The starting design is a 91-residue helical minibinder, modelled against a largely helical patch on a bacterial addiction module antidote protein of the HigA family.

Target sequence: MRRVAHPGVVLRRHLGLAGMNASALARKLNVPPNRVTSILNGKRAITGDTALRLAHFFQTDPEVWLRLQTEYDLYVASKQYSQEIKALPTIGAGEDASRGCTV

Starting binder sequence: SPEEELAKLLEELKKIVEGMDPKQLGKAIKEALKSVAEALQLESTYSKLAIAMASAHAAKKAMKEADPEKYRKLIKMLEEIERLLKKLFNQ

Predicted structure:
């Protein structure tokens, strides 16, 4: 599975391109500075509210931020639980399971 | 394919940038070209595509603020690059 960075990596690039720091962005978004710094440090997820504020300020589609967060969440969960999940049953396996043994 | 269209646009854009004054917009465009080239690598990630879109947008904005008529062709090329990156991001 490809490595997936926390969305904070992308946000840090946006700040670099704009020449601004986390405190300035927090003021522009009207949010507590800790929300921005926690996202930048990979400690906080981007939620719908934050995605809309970021998209408005940076003039991007809000779905970009949420998709980055979704891909990160799946990556983390996959790394942690992949073997356990692969052992779980799938829908319909019991109803269609008339297969012979293979050696 | 969008990857092939992006690669062609990248090569065309590189030729134009080599003829530009290196102190004017050159840094922003070179960073955008680098980011788009990285996004075209095998096993690119959504993060690399998002960064390439941000970098292309920033370069386009800088050109529009400096001289939209002088950079009209480059602005149109960056708009097409953004469109193709969005298409790849949504696949």
């Amino acid at each position: 599975m490809r490595r997936v960075a926390h969305p904070g990596v992308v946000l840090r690039r946006h700040l670099g391109l704009a020449g601004m720091n986390a405190s300035a962005l927090a003021r522009k978004l009207n949010v507590p500075p800790n929300r921005v710094t926690s996202i930048l440090n990979g400690k906080r997820a981007i939620t719908g509210d934050t995605a809309l504020r970021l998209a408005h300020f940076f003039q991007t589609d809000p779905e970009v931020w949420l998709r980055l967060q979704t891909e990160y969440d799946l990556y983390v969960a996959s790394k942690q639980y992949s073997q356990e999940i692969k052992a779980l049953p799938t829908i319909g396996a019991g109803e269609d399971a008339s297969r012979g043994c293979t050696v | 394919s969008p990857e092939e269209e992006l690669a062609k646009l990248l090569e065309e854009l590189k030729k134009i940038v080599e003829g530009m004054d290196p102190k004017q917009l050159g840094k922003a465009i070179k960073e955008a070209l680098k980011s788009v080239a990285e996004a075209l690598q095998l096993e690119s990630t959504y993060s690399k595509l998002a960064i390439a879109m941000a970098s292309a947008h920033a370069a386009k904005k800088a050109m529009k603020e400096a001289d939209p008529e002088k950079y009209r062709k480059l602005i149109k090329m960056l708009e097409e690059i953004e469109r193709l990156l969005k298409k790849l991001f949504n696949q």

Every structure and every effect on binding described here comes from computation, not measurement.

The binder's third helix supplies much of the interface. Its Thr45 rests on target Arg2, Tyr46 on target Arg67 and Glu71, Ala50 on target Leu68, Ile51 on target Val10 and Arg13, and Ala54 on target His14. From the second helix, Glu31 forms a salt bridge with target Arg13, and in the following loop the backbone of Ser44 hydrogen-bonds to target Arg2. In the fourth helix, Phe89 lies against target Val64, Arg67 and Leu68, while both its backbone and the neighbouring Asn90 hydrogen-bond to that arginine.

Round 1 tries E43K, which is level with the starting design by the score and is not kept. Glutamate and lysine both only graze target Arg2 from this binder loop, which may be why reversing the charge matters so little.

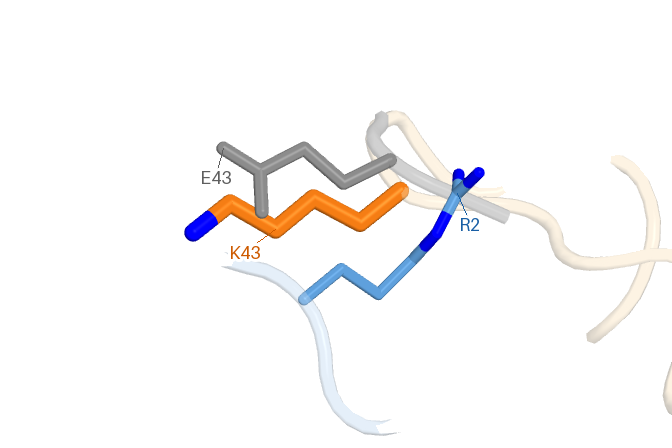
E43K beside target Arg2, with the old side chain in gray, the new one in orange and the target in blue. These views use one predicted model apiece and draw its polar contacts as dashes; the text follows the consensus of the predictions, so the two can differ.

In round 2, F89Y is inferior by the score. The binder's Phe89 sits against target Val64, Arg67 and Leu68, whereas the tyrosine variant cannot be placed reliably. Tyrosine adds just a hydroxyl, so this mostly nonpolar patch may be a poor home for a polar group.

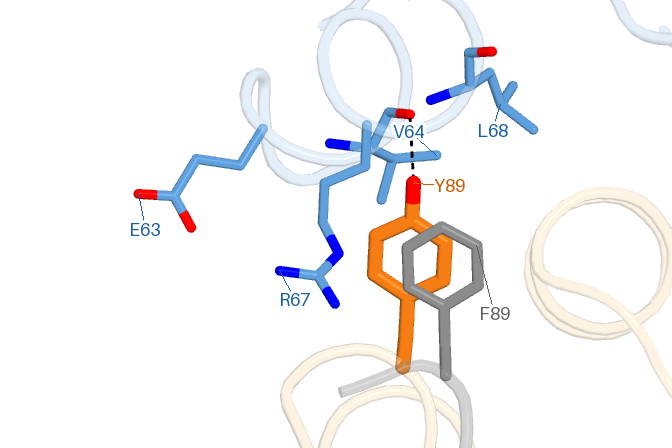
F89Y with target Glu63, Val64, Arg67 and Leu68.

Round 3 pairs E31V with S55F, and the result is inferior by the score. Valine cannot make Glu31's salt bridge to target Arg13, and phenylalanine adds bulk where the binder's Ser55 only brushes target Leu17. Either could be costly, but the variant has no dependable pose and neither change is tested alone.

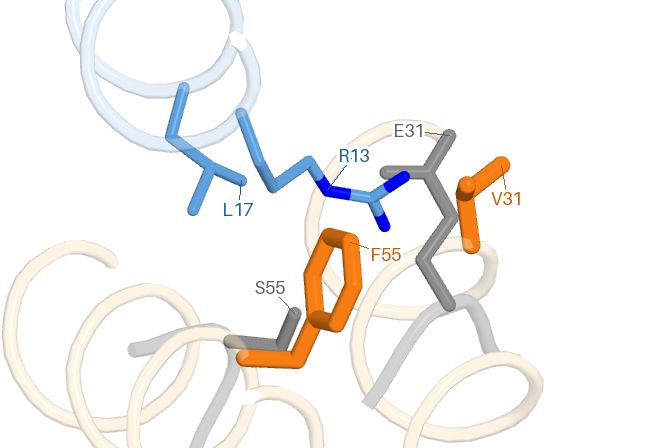
E31V and S55F laid onto the earlier design's pose, with target Arg13 and Leu17.

I51Y, in round 4, proves inferior to the starting design by the score. The binder's Ile51 fits against target Val10 and Arg13, and a long aromatic side chain may not suit that space. This remains an inference, as the variant's placement is uncertain.

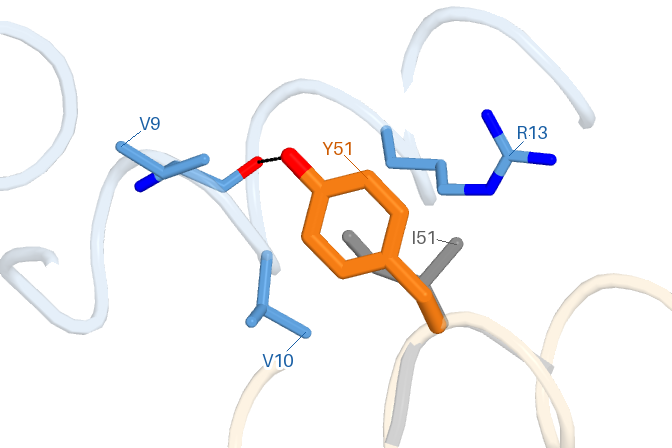
I51Y with target Val9, Val10 and Arg13.

Round 5 introduces L40E, which is superior by the score and becomes the best design so far. Neither side chain at this second-helix position makes a lasting contact with the target. Elsewhere, the binder's Ser44 loses its backbone hydrogen bond to target Arg2, and Tyr46 stops packing against target Arg67. Extra negative charge might suit this arginine-rich site, but the contacts do not explain the gain.

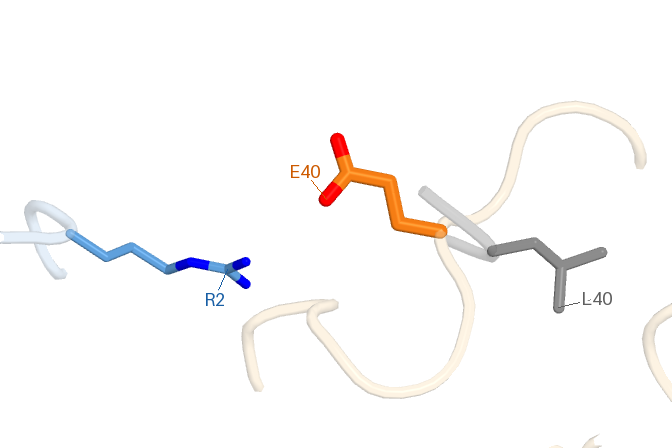
L40E shown with target Arg2.

Round 6 combines K34E and H57K, and by the score it ties with the best design so far. Binder position 34 has no stable target contact either way. Lys57 hydrogen-bonds to the backbone of target Phe58 and Gln59, which histidine only skims. The new bonds bring no net gain in this pairing, and both changes are dropped.

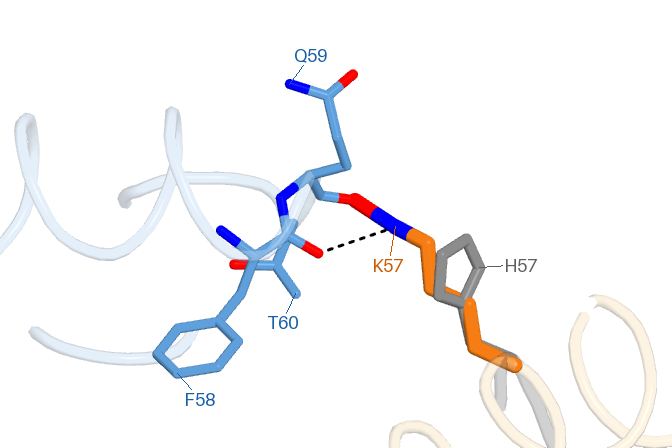
H57K with target Phe58, Gln59 and Thr60.

With E40W, round 7 is inferior by the score, so Glu40 stays. Tryptophan makes no steady contact with the target, just like glutamate and leucine before it. Glutamate outdoes both hydrophobic residues here, perhaps through overall charge or because the position prefers a polar side chain.

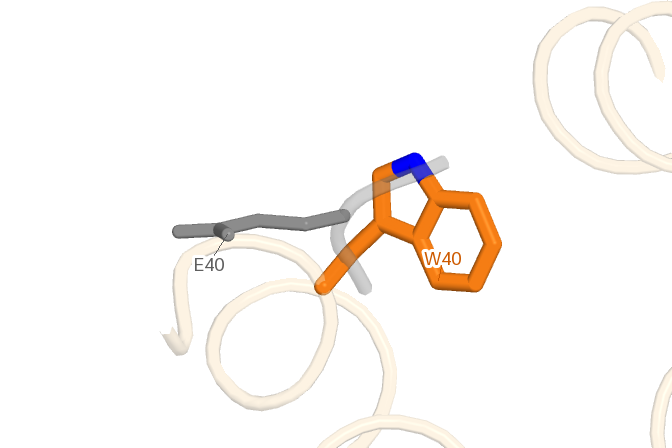
E40W with the old binder laid onto the new pose and no target residue near enough to draw.

Round 8 brings E43Y and M53L, a pair that is far inferior by the score. In the best design so far, the backbone of Glu43 hydrogen-bonds to target Arg2, and Met53 lightly touches target Val64. The variant gives no trustworthy pose, so the effect of losing a loop charge cannot be separated from that of swapping flexible methionine for branched leucine.

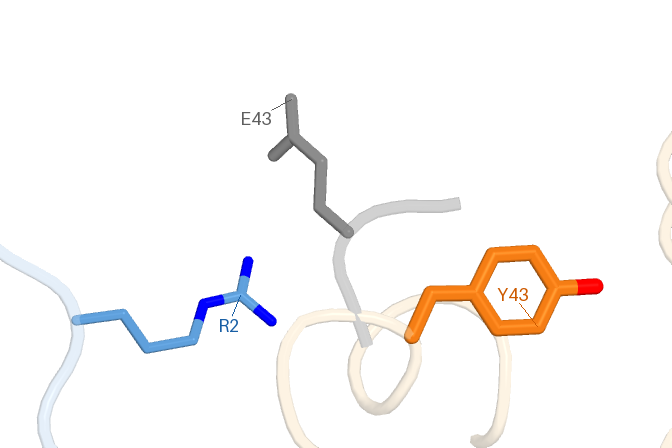
E43Y laid onto the earlier design's pose, beside target Arg2.

F89Q and Q91W come together in round 9 and are inferior by the score. Glutamine replaces the ring that covers target Val64, Arg67 and Leu68, while tryptophan enlarges a terminal residue that hardly reaches target Arg67. The new arrangement is uncertain. Lost nonpolar packing at binder position 89 would agree with round 2, although Q91W may contribute.

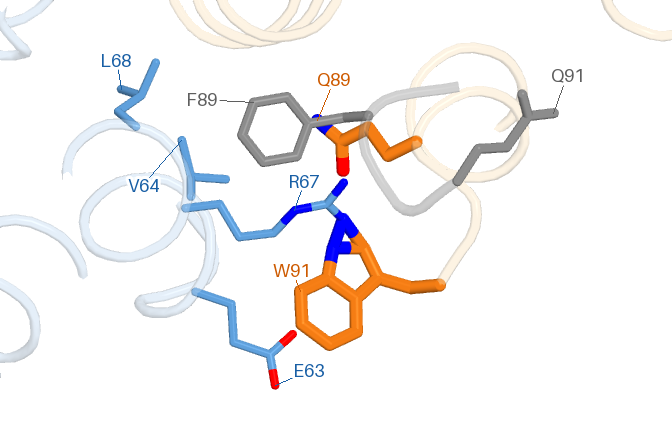
F89Q and Q91W with target Glu63, Val64, Arg67 and Leu68.

Round 10 tests H57K with A58S and leaves the score essentially unchanged. The binder's Lys57 hydrogen-bonds to the backbone of target Gln59, and Ser58 rests on target Leu17 as alanine does. Again an added hydrogen bond does not translate into a better design, and neither change is carried forward.

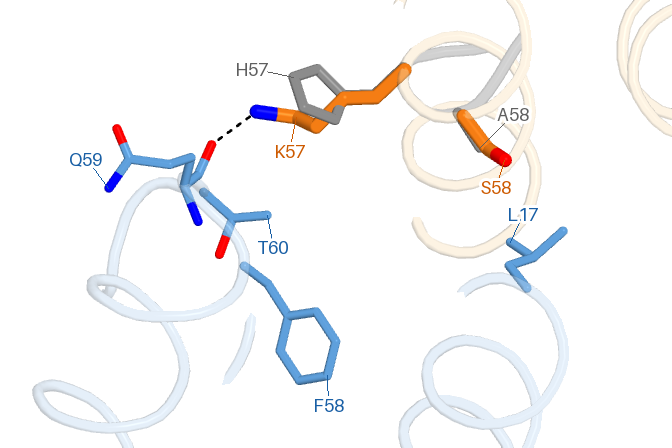
H57K and A58S with target Leu17, Phe58, Gln59 and Thr60.

In round 11, L42E plus Y46L is superior by the score, and both join L40E in the best design so far. The binder's Glu42 now grazes target Arg2, where leucine had no steady contact. Tyr46 had been hydrogen-bonding to target Arg67 and packing against target Glu71; Leu46 packs against both. Leucine may fit the carbon stems of those charged residues well, and another acid may complement the nearby arginines, but the credit cannot be divided.

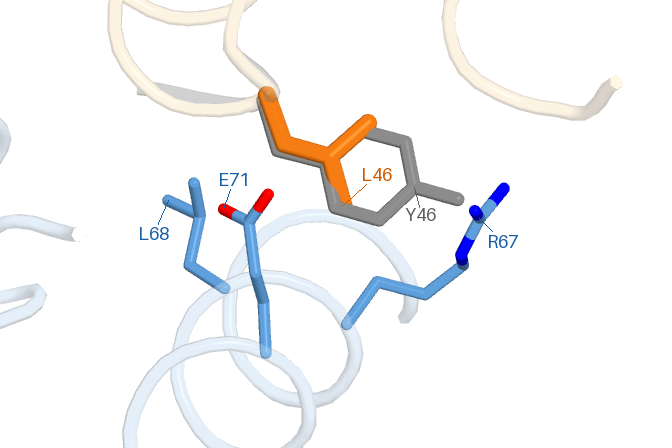
Y46L with target Arg67, Leu68 and Glu71.

Round 12 makes the reversal L46Y alongside M53L, and the variant is far inferior by the score. It replaces the leucine lying on target Arg67 and Glu71 and the methionine near target Val64, and no reliable pose emerges. Both variants containing M53L fare very poorly, which casts suspicion on that change without isolating it.

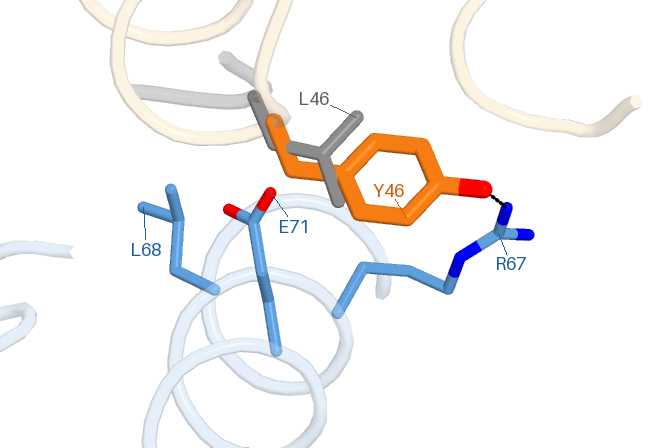
L46Y with target Arg67, Leu68 and Glu71.

F89D with N90I, in round 13, is far inferior by the score. By now the binder's Asn90 only brushes target Arg67, whereas Phe89 still covers target Val64, Arg67 and Leu68. The variant cannot be placed with confidence, but a short, charged aspartate is plausibly a poor substitute for the ring. N90I may add to the loss.

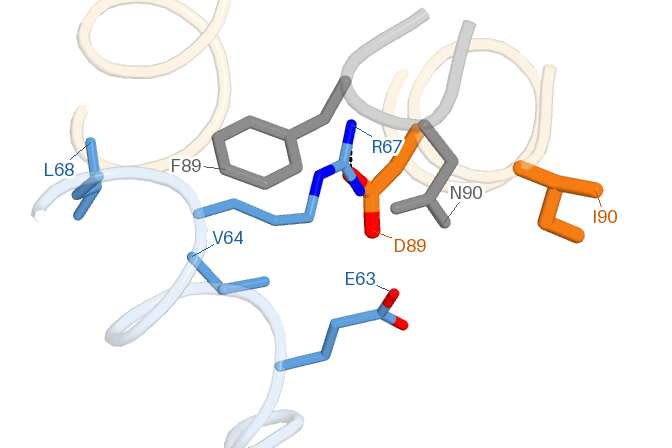
F89D and N90I with target Glu63, Val64, Arg67 and Leu68.

Round 14 joins S47V to H57K, giving a design that is far superior by the score, and both are kept. Like serine, the binder's Val47 only lightly touches target Ala5, Val10, Leu68 and Glu71, while Lys57 hydrogen-bonds to the backbone of target Gln59. Other binder contacts shift too: Glu31 now packs against target Leu17, the backbone of Ser35 bonds to target Arg13, and Glu43 bonds to the backbone of target Arg3, although Ile51 no longer packs against target Val10.

Since H57K brought no gain in its earlier pairings, valine may be helping the binder settle into these mostly nonpolar surroundings. It is not tested alone, however, and the benefit could need both changes.

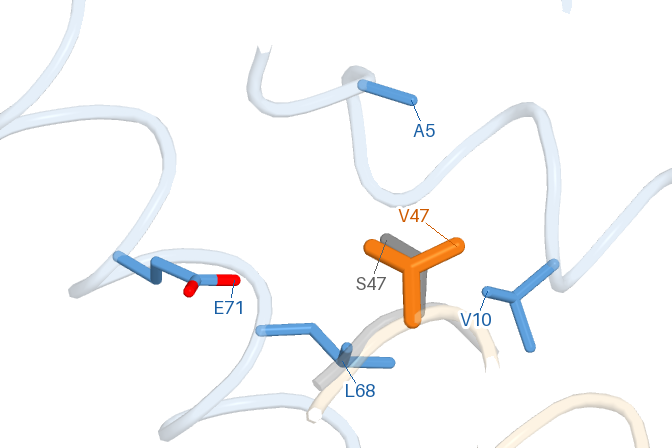
S47V with target Ala5, Val10, Leu68 and Glu71.

Round 15 applies K34E and S35G and comes out far inferior by the score. Binder position 34 still has no lasting target contact, but Gly35 loses the backbone hydrogen bond to target Arg13, and Glu31 comes off target Leu17. Glycine tends to loosen helices, which could explain how a side-chain change disrupts a backbone bond, though K34E cannot be cleared.

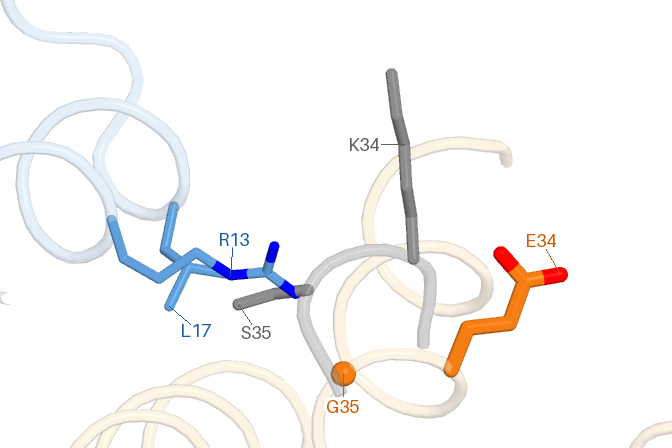
K34E and S35G with target Arg13 and Leu17.

The changes in round 16, L49I and A58S, are together far inferior by the score. Locally little differs: binder position 49 makes no steady target contact, and position 58 stays on target Leu17. Yet the contacts that Glu31, Ser35 and Glu43 gained in round 14 all disappear. Ile51 returns to target Val10 and the backbone of Gln91 bonds to target Arg67, apparently without compensating. An indirect shift in how the binder sits seems likely.

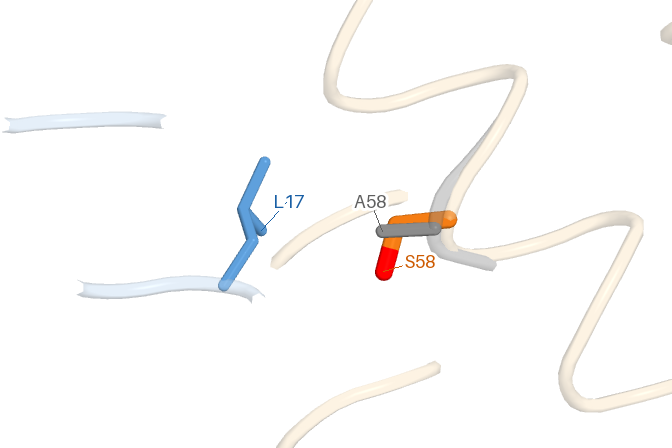
A58S beside target Leu17.

Round 17 makes the single change E42Q, which is far inferior by the score. The binder's Glu42 lies loosely among target Arg3, Ala5, Val9 and Arg13, whereas glutamine only grazes target Arg2. Binder Ser55 gains a hydrogen bond to target Arg13, but the same contacts of Glu31, Ser35 and Glu43 are lost. Glutamine is nearly the size of glutamate, so the negative charge probably helps position this loop near the target's arginines.

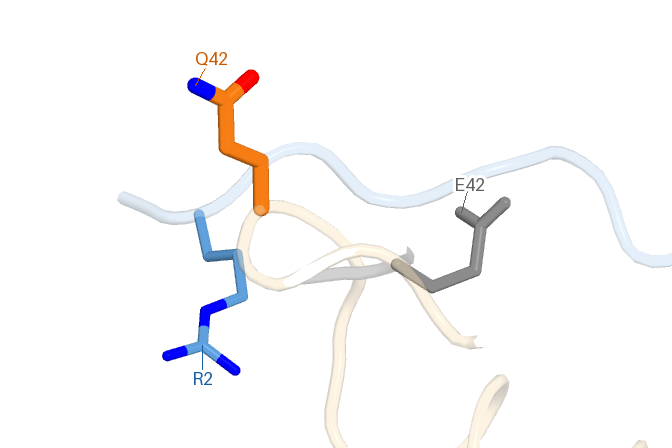
E42Q with the old binder laid onto the new pose, beside target Arg2.

In round 18, K14R with N90D is far inferior by the score. Binder position 14 has no stable target contact, and position 90 only skims target Arg67 with either residue. Binder Ser35 now bonds to target Arg13 through its side chain instead of its backbone, and Lys86 meets target Asp61, while Glu31 and Glu43 lose their holds on target Leu17 and Arg3. Contacts at the changed positions do not explain so large a drop.

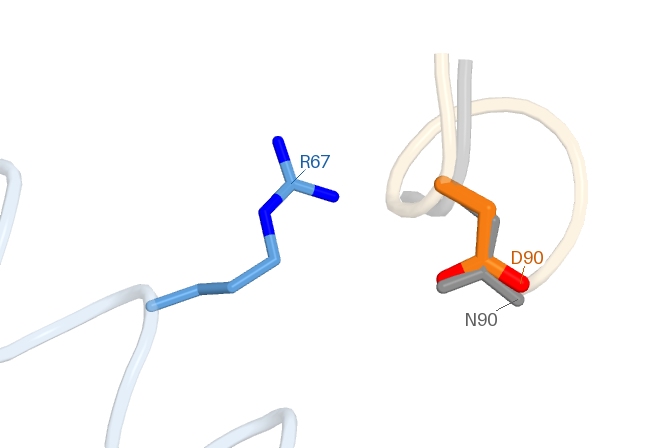
N90D beside target Arg67.

The best design overall is the one from round 14, carrying L40E, L42E, Y46L, S47V and H57K. It is far superior to the starting design by the score, and its interface is predicted with confidence.

Final binder sequence: SPEEELAKLLEELKKIVEGMDPKQLGKAIKEALKSVAEAEQEESTLVKLAIAMASAKAAKKAMKEADPEKYRKLIKMLEEIERLLKKLFNQ

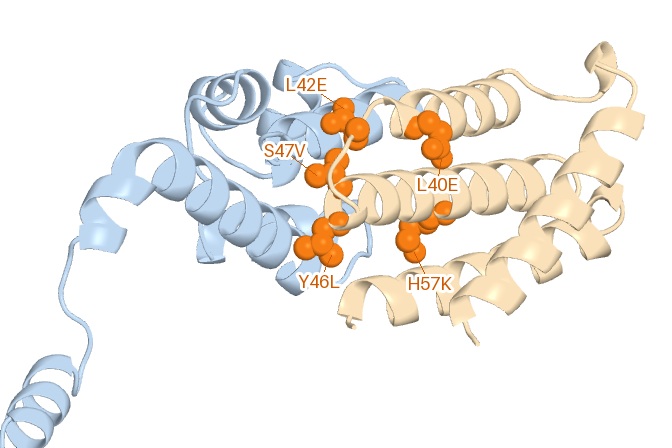
The whole final complex, with the target in pale blue, the binder in pale orange and the side chains that differ from the start as orange spheres.

Against this target, the predictions favor a nonpolar centre built mostly from compact side chains. Leu46 lies on target Arg67 and Glu71, Ala50 on target Val10 and Leu68, Ile51 on target Arg13, Ala54 on target His14 and Ala58 on target Leu17, with Val47 alongside. Phenylalanine is preferred at binder position 89, covering target Val64, Arg67 and Leu68.

Around that centre, they favor glutamate at binder positions 40 and 42, even without close contacts, and a rim of hydrogen bonds: the Ser35 backbone to target Arg13, Glu43 to the backbone of target Arg3, Ser44 to target Glu71, and Lys57 to the backbone of target Gln59. Binder Glu31 adds packing against target Leu17.

They disfavor polar replacements for the binder's Phe89, tyrosine at 51, large hydrophobic residues at 40 and loss of the charge at 42. Glycine at 35, isoleucine at 49 and leucine at 53 are also suspect, though each appears only in paired changes. Even conservative changes deserve caution if they pull the binder's second helix and adjoining loop away from target Arg3, Arg13 and Leu17.